# Mutations in a helical minibinder against a small secreted protein

The starting design was a 94-residue, four-helix minibinder, modelled against a small secreted protein from the fungal group leotiomyceta.

Target sequence: MRFSITSAVAVLAGLTTSASAFVMTTYSDIHCKDTVQDVNVWDSTCATWPKGFKSFKITTWGGTHQRAYFFAPGNCGNLFTAIGKGYVDSTTHDFELGGCYNFDNTAINAVASYSA

Starting binder sequence: QSQAEMLEEMIQIVRAIRSKSKSLKERLVSYFESLIEALSEEDEKRFLKSLKEARKVLAELAKEVEKESAESPEIDPDLVVDLKIAFKRFLRNQ

Binder helix 1 lay against the target's Gly77, Asn78, Leu79 and Phe80. Helix 4 crossed strands bearing target Arg67, Tyr69, Lys85 and Tyr114, while helices 2 and 3 met the target's largely hydrophobic N-terminal segment. All structures and outcomes here were computed, and none was tested experimentally. Each trial was compared with the baseline, meaning the best design up to that point.

## Trial 1: tyrosine in place of Glu9, alanine in place of Glu42, phenylalanine in place of Asp82

Predicted affinity was far lower than for the starting design, which remained the baseline. Binder Asp82 had formed salt bridges with target Arg67 and Lys85 and a hydrogen bond with Tyr69, none of which phenylalanine could supply. Binder Glu9 had bonded to the backbone of target Leu79, while Glu42 had no lasting contact. The variant could not be placed reliably, and no single mutation could be blamed.

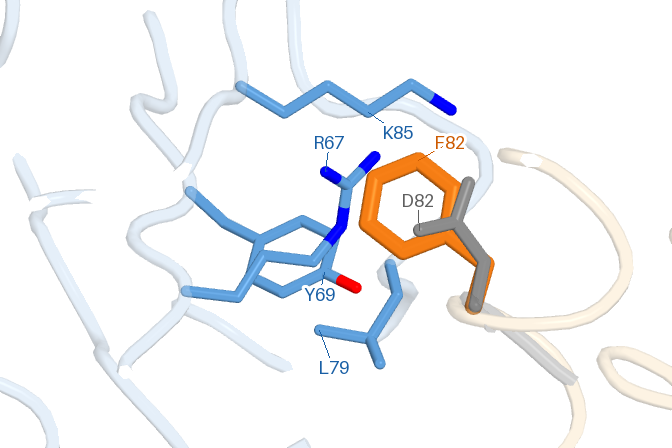
Phenylalanine (orange) in place of Asp82 (gray), overlaid on the earlier pose, with target Arg67, Tyr69 and Lys85 (blue). Dashes in these pictures mark polar contacts in a single prediction; a bond that most other predictions lack is treated as absent in the text.

## Trial 2: serine in place of Glu5, glutamine in place of Glu9, valine in place of Ala86

Predicted affinity increased, and all three mutations entered the baseline. Binder Gln9 hydrogen-bonded to the backbone of target Gly77 as well as Leu79, plausibly because an amide can donate hydrogen bonds as well as accept them. On helix 4, Val86 rested against target Leu79, which alanine had only grazed. Position 5 made no steady contact either way, and binder Arg89 and Arg92 lost hydrogen bonds.

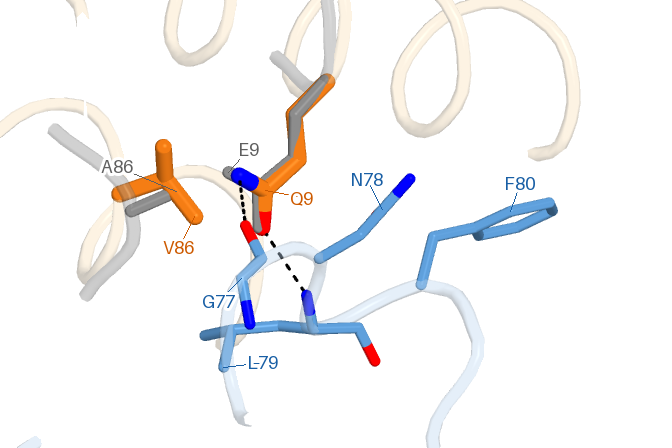
Glutamine in place of Glu9 and valine in place of Ala86, with target Gly77 through Phe80.

## Trial 3: glutamate in place of Asp78, tryptophan in place of Leu79, tyrosine in place of Asp82

These helix 4 mutations were predicted to be severely damaging and were dropped. Both aspartates had paired with target Arg67 and Lys85, and the binder's Leu79 had touched target Phe80. No dependable pose emerged. Removing a negative charge and adding two large rings may have spoiled the fit against this basic patch.

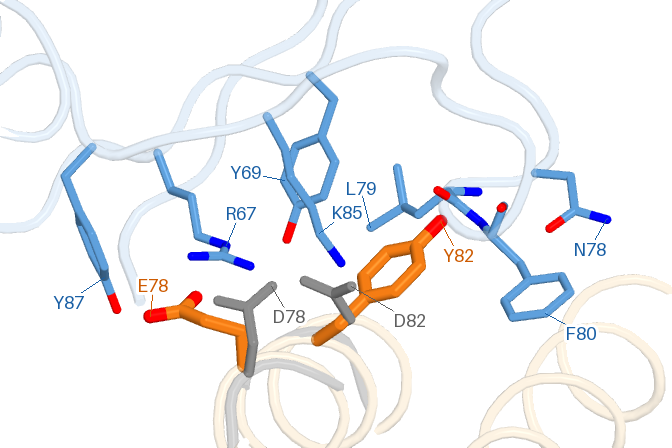
Glutamate in place of Asp78 and tyrosine in place of Asp82, overlaid on the earlier pose near target Arg67, Tyr69 and Lys85.

## Trial 4: glycine in place of both Ile85 and Arg89

The variant scored far below the baseline. Binder Ile85 had nestled among target Tyr69, Leu79, Tyr114 and Ala116, and binder Arg89 had leaned on Tyr114. The glycines hardly reached the target, and the binder shifted. Besides removing packing surface, glycine's flexibility may have weakened helix 4.

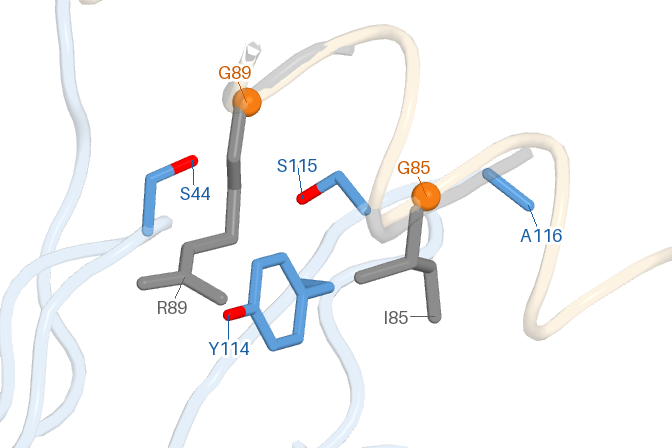
Glycine in place of Ile85 and Arg89, with the old binder overlaid on the new pose near target Ser44, Tyr114 and Ala116.

## Trial 5: tyrosine in place of Asp78, glutamate in place of Asp82

This pair was predicted to destabilize the complex greatly. The aspartates had bridged to target Arg67 and Lys85, whereas the variant had no well-defined placement. Keeping a negative charge at binder position 82 was therefore not enough here. Glutamate's extra length, the loss of charge at 78 or tyrosine's bulk could each have contributed.

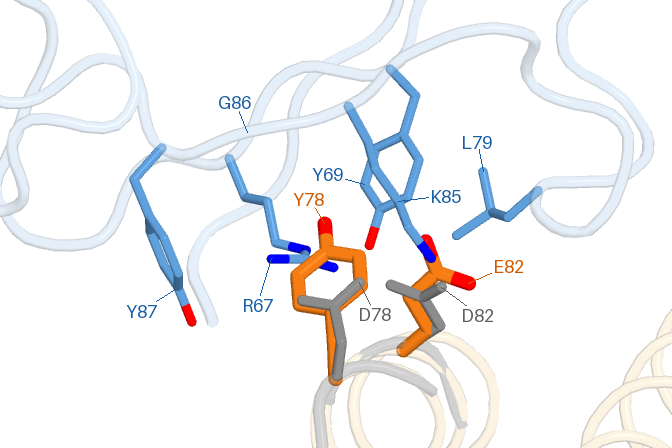
Tyrosine in place of Asp78 and glutamate in place of Asp82, overlaid on the earlier pose near target Arg67, Lys85 and Tyr87.

## Trial 6: phenylalanine in place of Ile13, lysine in place of Glu53

The mutations were predicted to be advantageous, and both were carried forward. On helix 1, Ile13 had contacted only target Phe80, while Phe13 reached Leu79 too, suggesting that a broad ring covered this hydrophobic pair better. Position 53, on helix 3, had no regular partner before or after. Binder Asp78 gave up its salt bridge to target Lys85, settled against Arg67 and came near the like-charged Asp94.

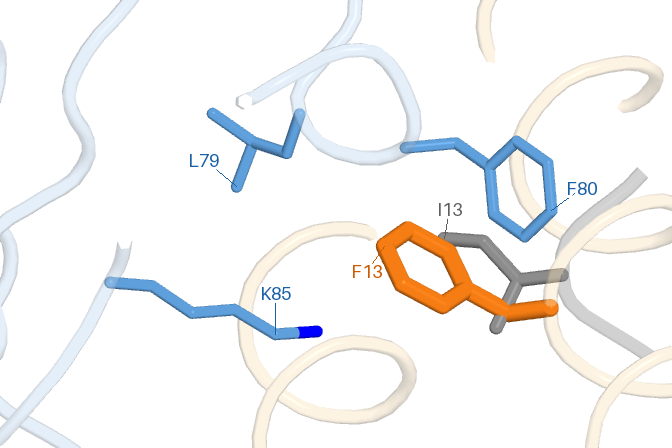
Phenylalanine in place of Ile13, with target Leu79, Phe80 and Lys85.

## Trial 7: leucine in place of Gln1, threonine in place of Ala16, tryptophan in place of Arg89

Predicted affinity decreased sharply, so the baseline stood. At the binder's N-terminus, Leu1 only brushed target Gly77, where glutamine had packed. Thr16 lost alanine's contact with target Phe80, and Trp89 lay against target Tyr114 as arginine had. The weaker contacts at positions 1 and 16 offered a possible explanation, though neither was tested alone.

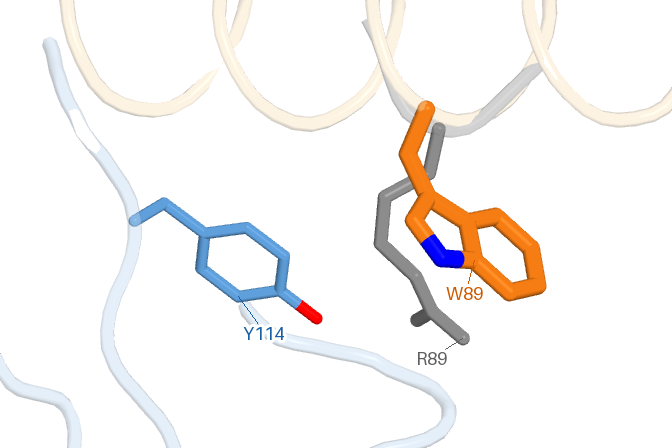
Tryptophan in place of Arg89 beside target Tyr114, with the old binder overlaid on the new pose.

## Trial 8: lysine in place of Gln12, isoleucine in place of Phe13, asparagine in place of Asp43

This combination scored far below the baseline. Binder Gln12 had hydrogen-bonded to target Asn78 and rested on Phe80, and lysine did neither. Ile13 lost target Leu79 and scarcely met Phe80, while the binder's loop position 43 still made no steady contact. Helix 1 appeared to have lost much of its hold on this patch.

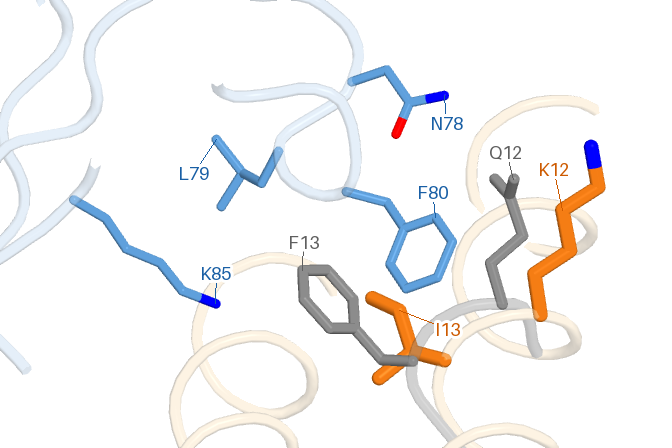
Lysine in place of Gln12 and isoleucine in place of Phe13, with target Asn78, Leu79 and Phe80.

## Trial 9: methionine in place of Gln12, tyrosine in place of Phe13

Predicted affinity was much lower. Binder Met12 still touched target Phe80 but lacked the hydrogen bond to Asn78. Tyr13 kept the ring contacts with target Leu79 and Phe80 and added hydrogen bonds to their backbone. The missing amide or the cost of burying a hydroxyl may have mattered, but the contacts did not readily explain so large a drop.

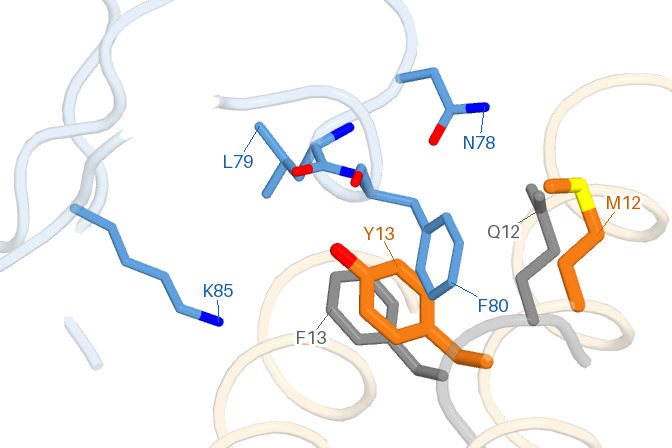
Methionine in place of Gln12 and tyrosine in place of Phe13, with target Asn78, Leu79 and Phe80.

## Trial 10: valine in place of Phe13, glutamine in place of Ala16, methionine in place of Ile85

Together these were predicted to destabilize the complex strongly. Each position lost a partner: Val13 no longer reached target Leu79, Gln16 left target Phe80, and Met85 kept target Tyr114 and Ala116 but lost Tyr69. The binder also moved, perhaps because packing had loosened on two helices at once.

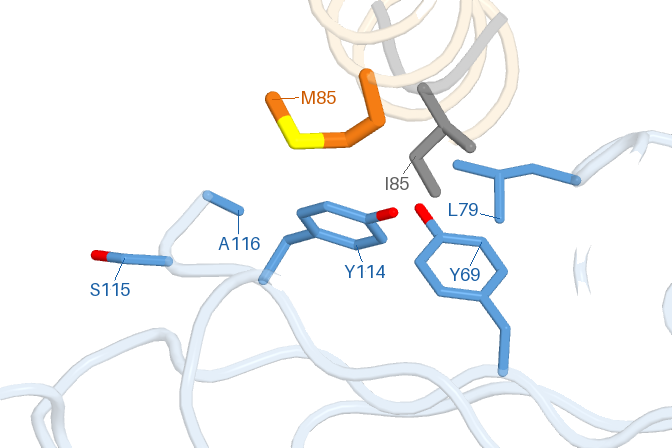
Methionine in place of Ile85, with the old binder overlaid on the new pose near target Tyr69, Tyr114 and Ala116.

## Trial 11: isoleucine in place of Phe13

Predicted affinity decreased with this single reversion, and phenylalanine was retained. Ile13 touched target Phe80 but not Leu79, and the return of the salt bridge between binder Asp78 and target Lys85 did not compensate. This isolated a benefit of Phe13, probably its wider hydrophobic coverage. It also implied that the other mutations in trial 8 had added to the larger loss there.

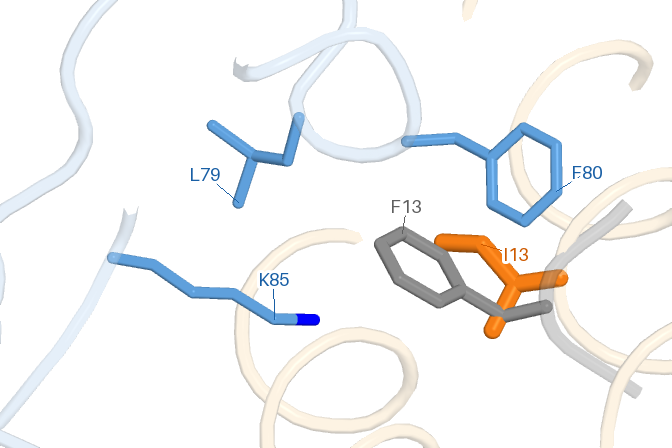
Isoleucine in place of Phe13, with target Leu79, Phe80 and Lys85.

## Trial 12: glutamate in place of Gln9, isoleucine in place of Phe13

The double reversion scored far below the baseline. Ile13 again missed target Leu79, while Glu9 kept its bond to that residue's backbone but lost the one to target Gly77. Because isoleucine alone had cost less, the comparison favored glutamine at binder position 9, likely because a carboxylate cannot donate a hydrogen bond to a backbone carbonyl.

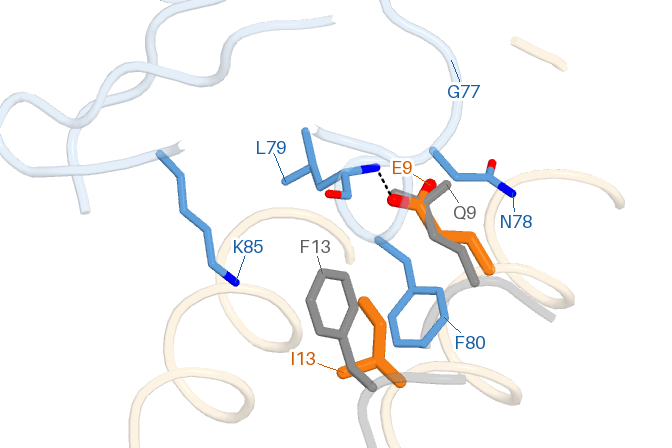
Glutamate in place of Gln9 and isoleucine in place of Phe13, with target Gly77 through Phe80.

## Trial 13: valine in place of Phe13, tryptophan in place of Val81

These mutations were predicted to be highly damaging. Val13 kept only target Phe80. On helix 4, Val81 had skimmed target Arg67, Tyr87 and Ala116, whereas Trp81 pressed against Ala116 in an altered pose. That contact evidently did not offset the smaller side chain at 13, and the bulky indole may itself have been hard to accommodate.

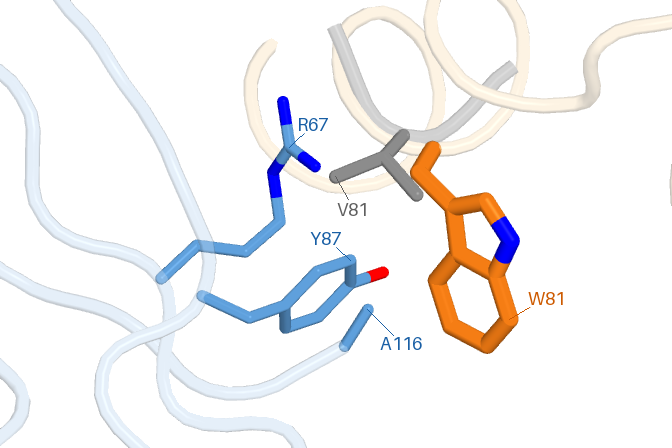
Tryptophan in place of Val81, with the old binder overlaid on the new pose near target Arg67, Tyr87 and Ala116.

## Trial 14: serine in place of Ile85

This mutation alone made predicted affinity far lower. Binder Ile85 had packed against target Tyr69, Tyr114 and Ala116, and with serine the binder's position became uncertain. A small polar side chain presumably could not fill this largely aromatic site.

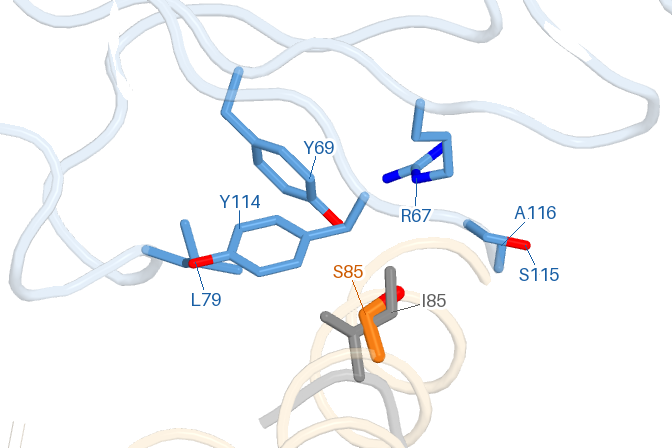
Serine in place of Ile85, with target Tyr69, Tyr114 and Ala116.

## Trial 15: isoleucine in place of Gln12, tryptophan in place of Asp82

The pair was predicted to destabilize the complex severely. Isoleucine could not reproduce the hydrogen bond from Gln12 to target Asn78, nor tryptophan the salt bridges from Asp82 to target Arg67 and Lys85. As in the earlier trials that replaced Asp82, no trustworthy pose was found, although that residue had never been changed alone.

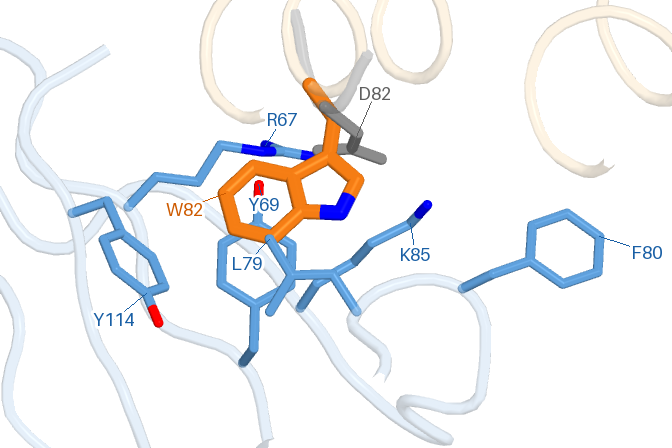
Tryptophan in place of Asp82, overlaid on the earlier pose near target Arg67, Tyr69 and Lys85.

## Trial 16: threonine in place of Gln9, phenylalanine in place of Ile85

Predicted affinity decreased steeply. The variant's contacts could not be assigned with confidence. Threonine was probably too short for glutamine's bonds to the backbone of target Gly77 and Leu79, and a rigid ring may not have fitted where isoleucine had sat against target Tyr69 and Tyr114.

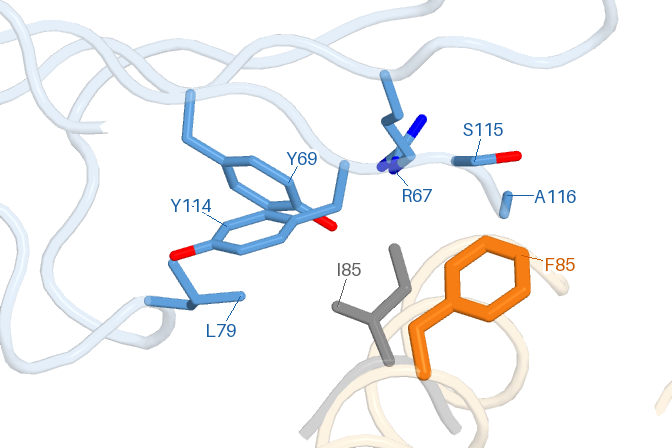
Phenylalanine in place of Ile85, overlaid on the earlier pose near target Tyr69, Tyr114 and Ala116.

## Trial 17: leucine in place of Met6

The variant scored above the baseline and replaced it. Neither side chain at this helix 1 position consistently touched the target, so direct contact did not explain the gain. Binder Gln1 gained a hydrogen bond to the backbone of target Gly77, and Ile85 reached target Arg67, possibly through a small adjustment within the binder.

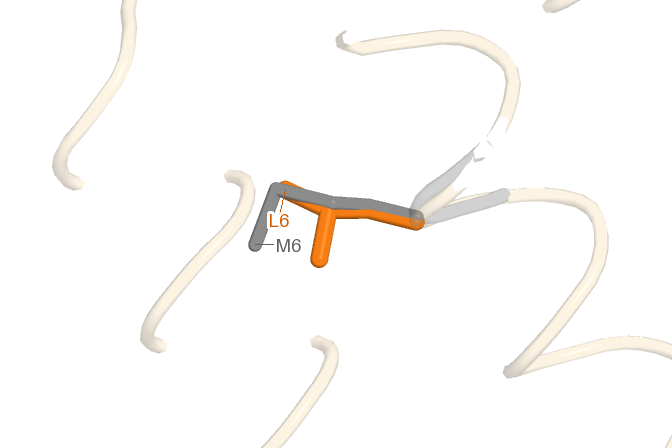
Leucine in place of Met6, with the old binder overlaid on the new pose and no target residue close enough to show.

## Trial 18: tryptophan in place of Gln3, lysine in place of Ala16, leucine in place of Lys88

Predicted affinity was far lower, and the mutations were discarded. Binder Lys88 had hydrogen-bonded to the backbone of target Ser115 and Ala116; leucine, unable to do so, met target Ala13 in a shifted pose. Lys16 lost the contact with target Phe80, and position 3 still only grazed target Met1. Either loss could have helped displace the binder.

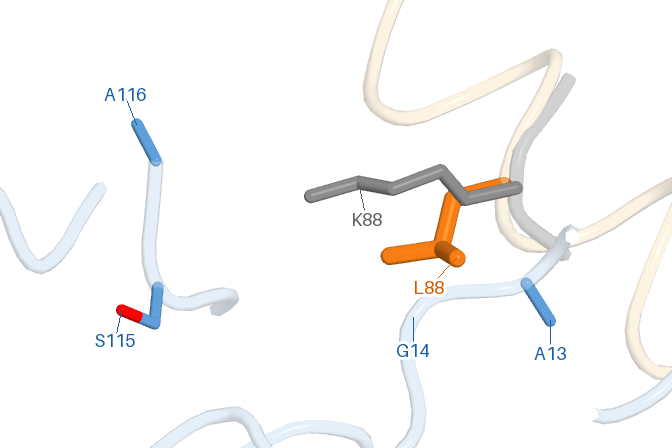
Leucine in place of Lys88, with target Ala13, Gly14, Ser115 and Ala116.

## The final design

The best design came from trial 17 and scored far above the start. It carried Ser5, Gln9 and Val86 from trial 2, Phe13 and Lys53 from trial 6, and Leu6. Its interface was predicted with confidence.

Final binder sequence: QSQASLLEQMIQFVRAIRSKSKSLKERLVSYFESLIEALSEEDEKRFLKSLKKARKVLAELAKEVEKESAESPEIDPDLVVDLKIVFKRFLRNQ

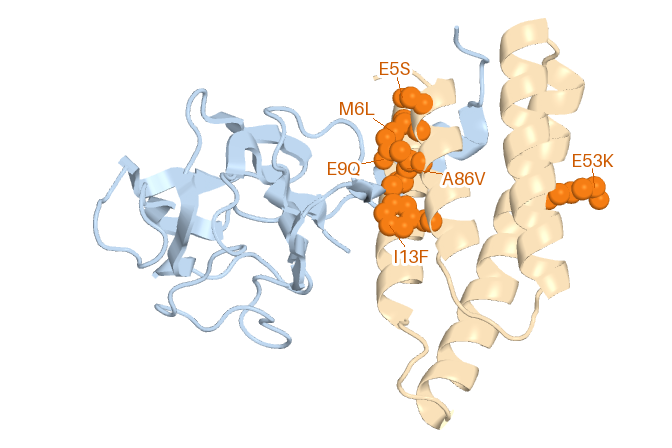
The final complex, with the target pale blue, the binder pale orange and side chains that differ from the start as orange spheres.

## What the predictions favored

On binder helix 1, the predictions favored an amide, Gln9, for the backbone of target Gly77 and Leu79, and a nonpolar ring, Phe13, across target Leu79 and Phe80. Gln12, bonded to target Asn78, and a small Ala16 also seemed worth keeping, though they were changed only in combinations.

On helix 4, the best design set hydrophobic Ile85 against target Tyr69 and Tyr114, Val86 against target Leu79, and the short acids Asp78 and Asp82 against the target's Arg67 and Lys85 patch. Binder Lys88 and Arg89 offered hydrogen bonds to the target's C-terminal residues. Binder Leu39, Glu44, Phe47, Leu48 and Gln94 covered target Phe3 and Ile5 but were never varied.

The clearest things to avoid were serine at binder position 85, isoleucine at 13 and glutamate at 9. Predicted affinity was also far lower in every combination that replaced Asp82, Gln12 or Ile85, enlarged Ala16, or put valine or tyrosine at 13.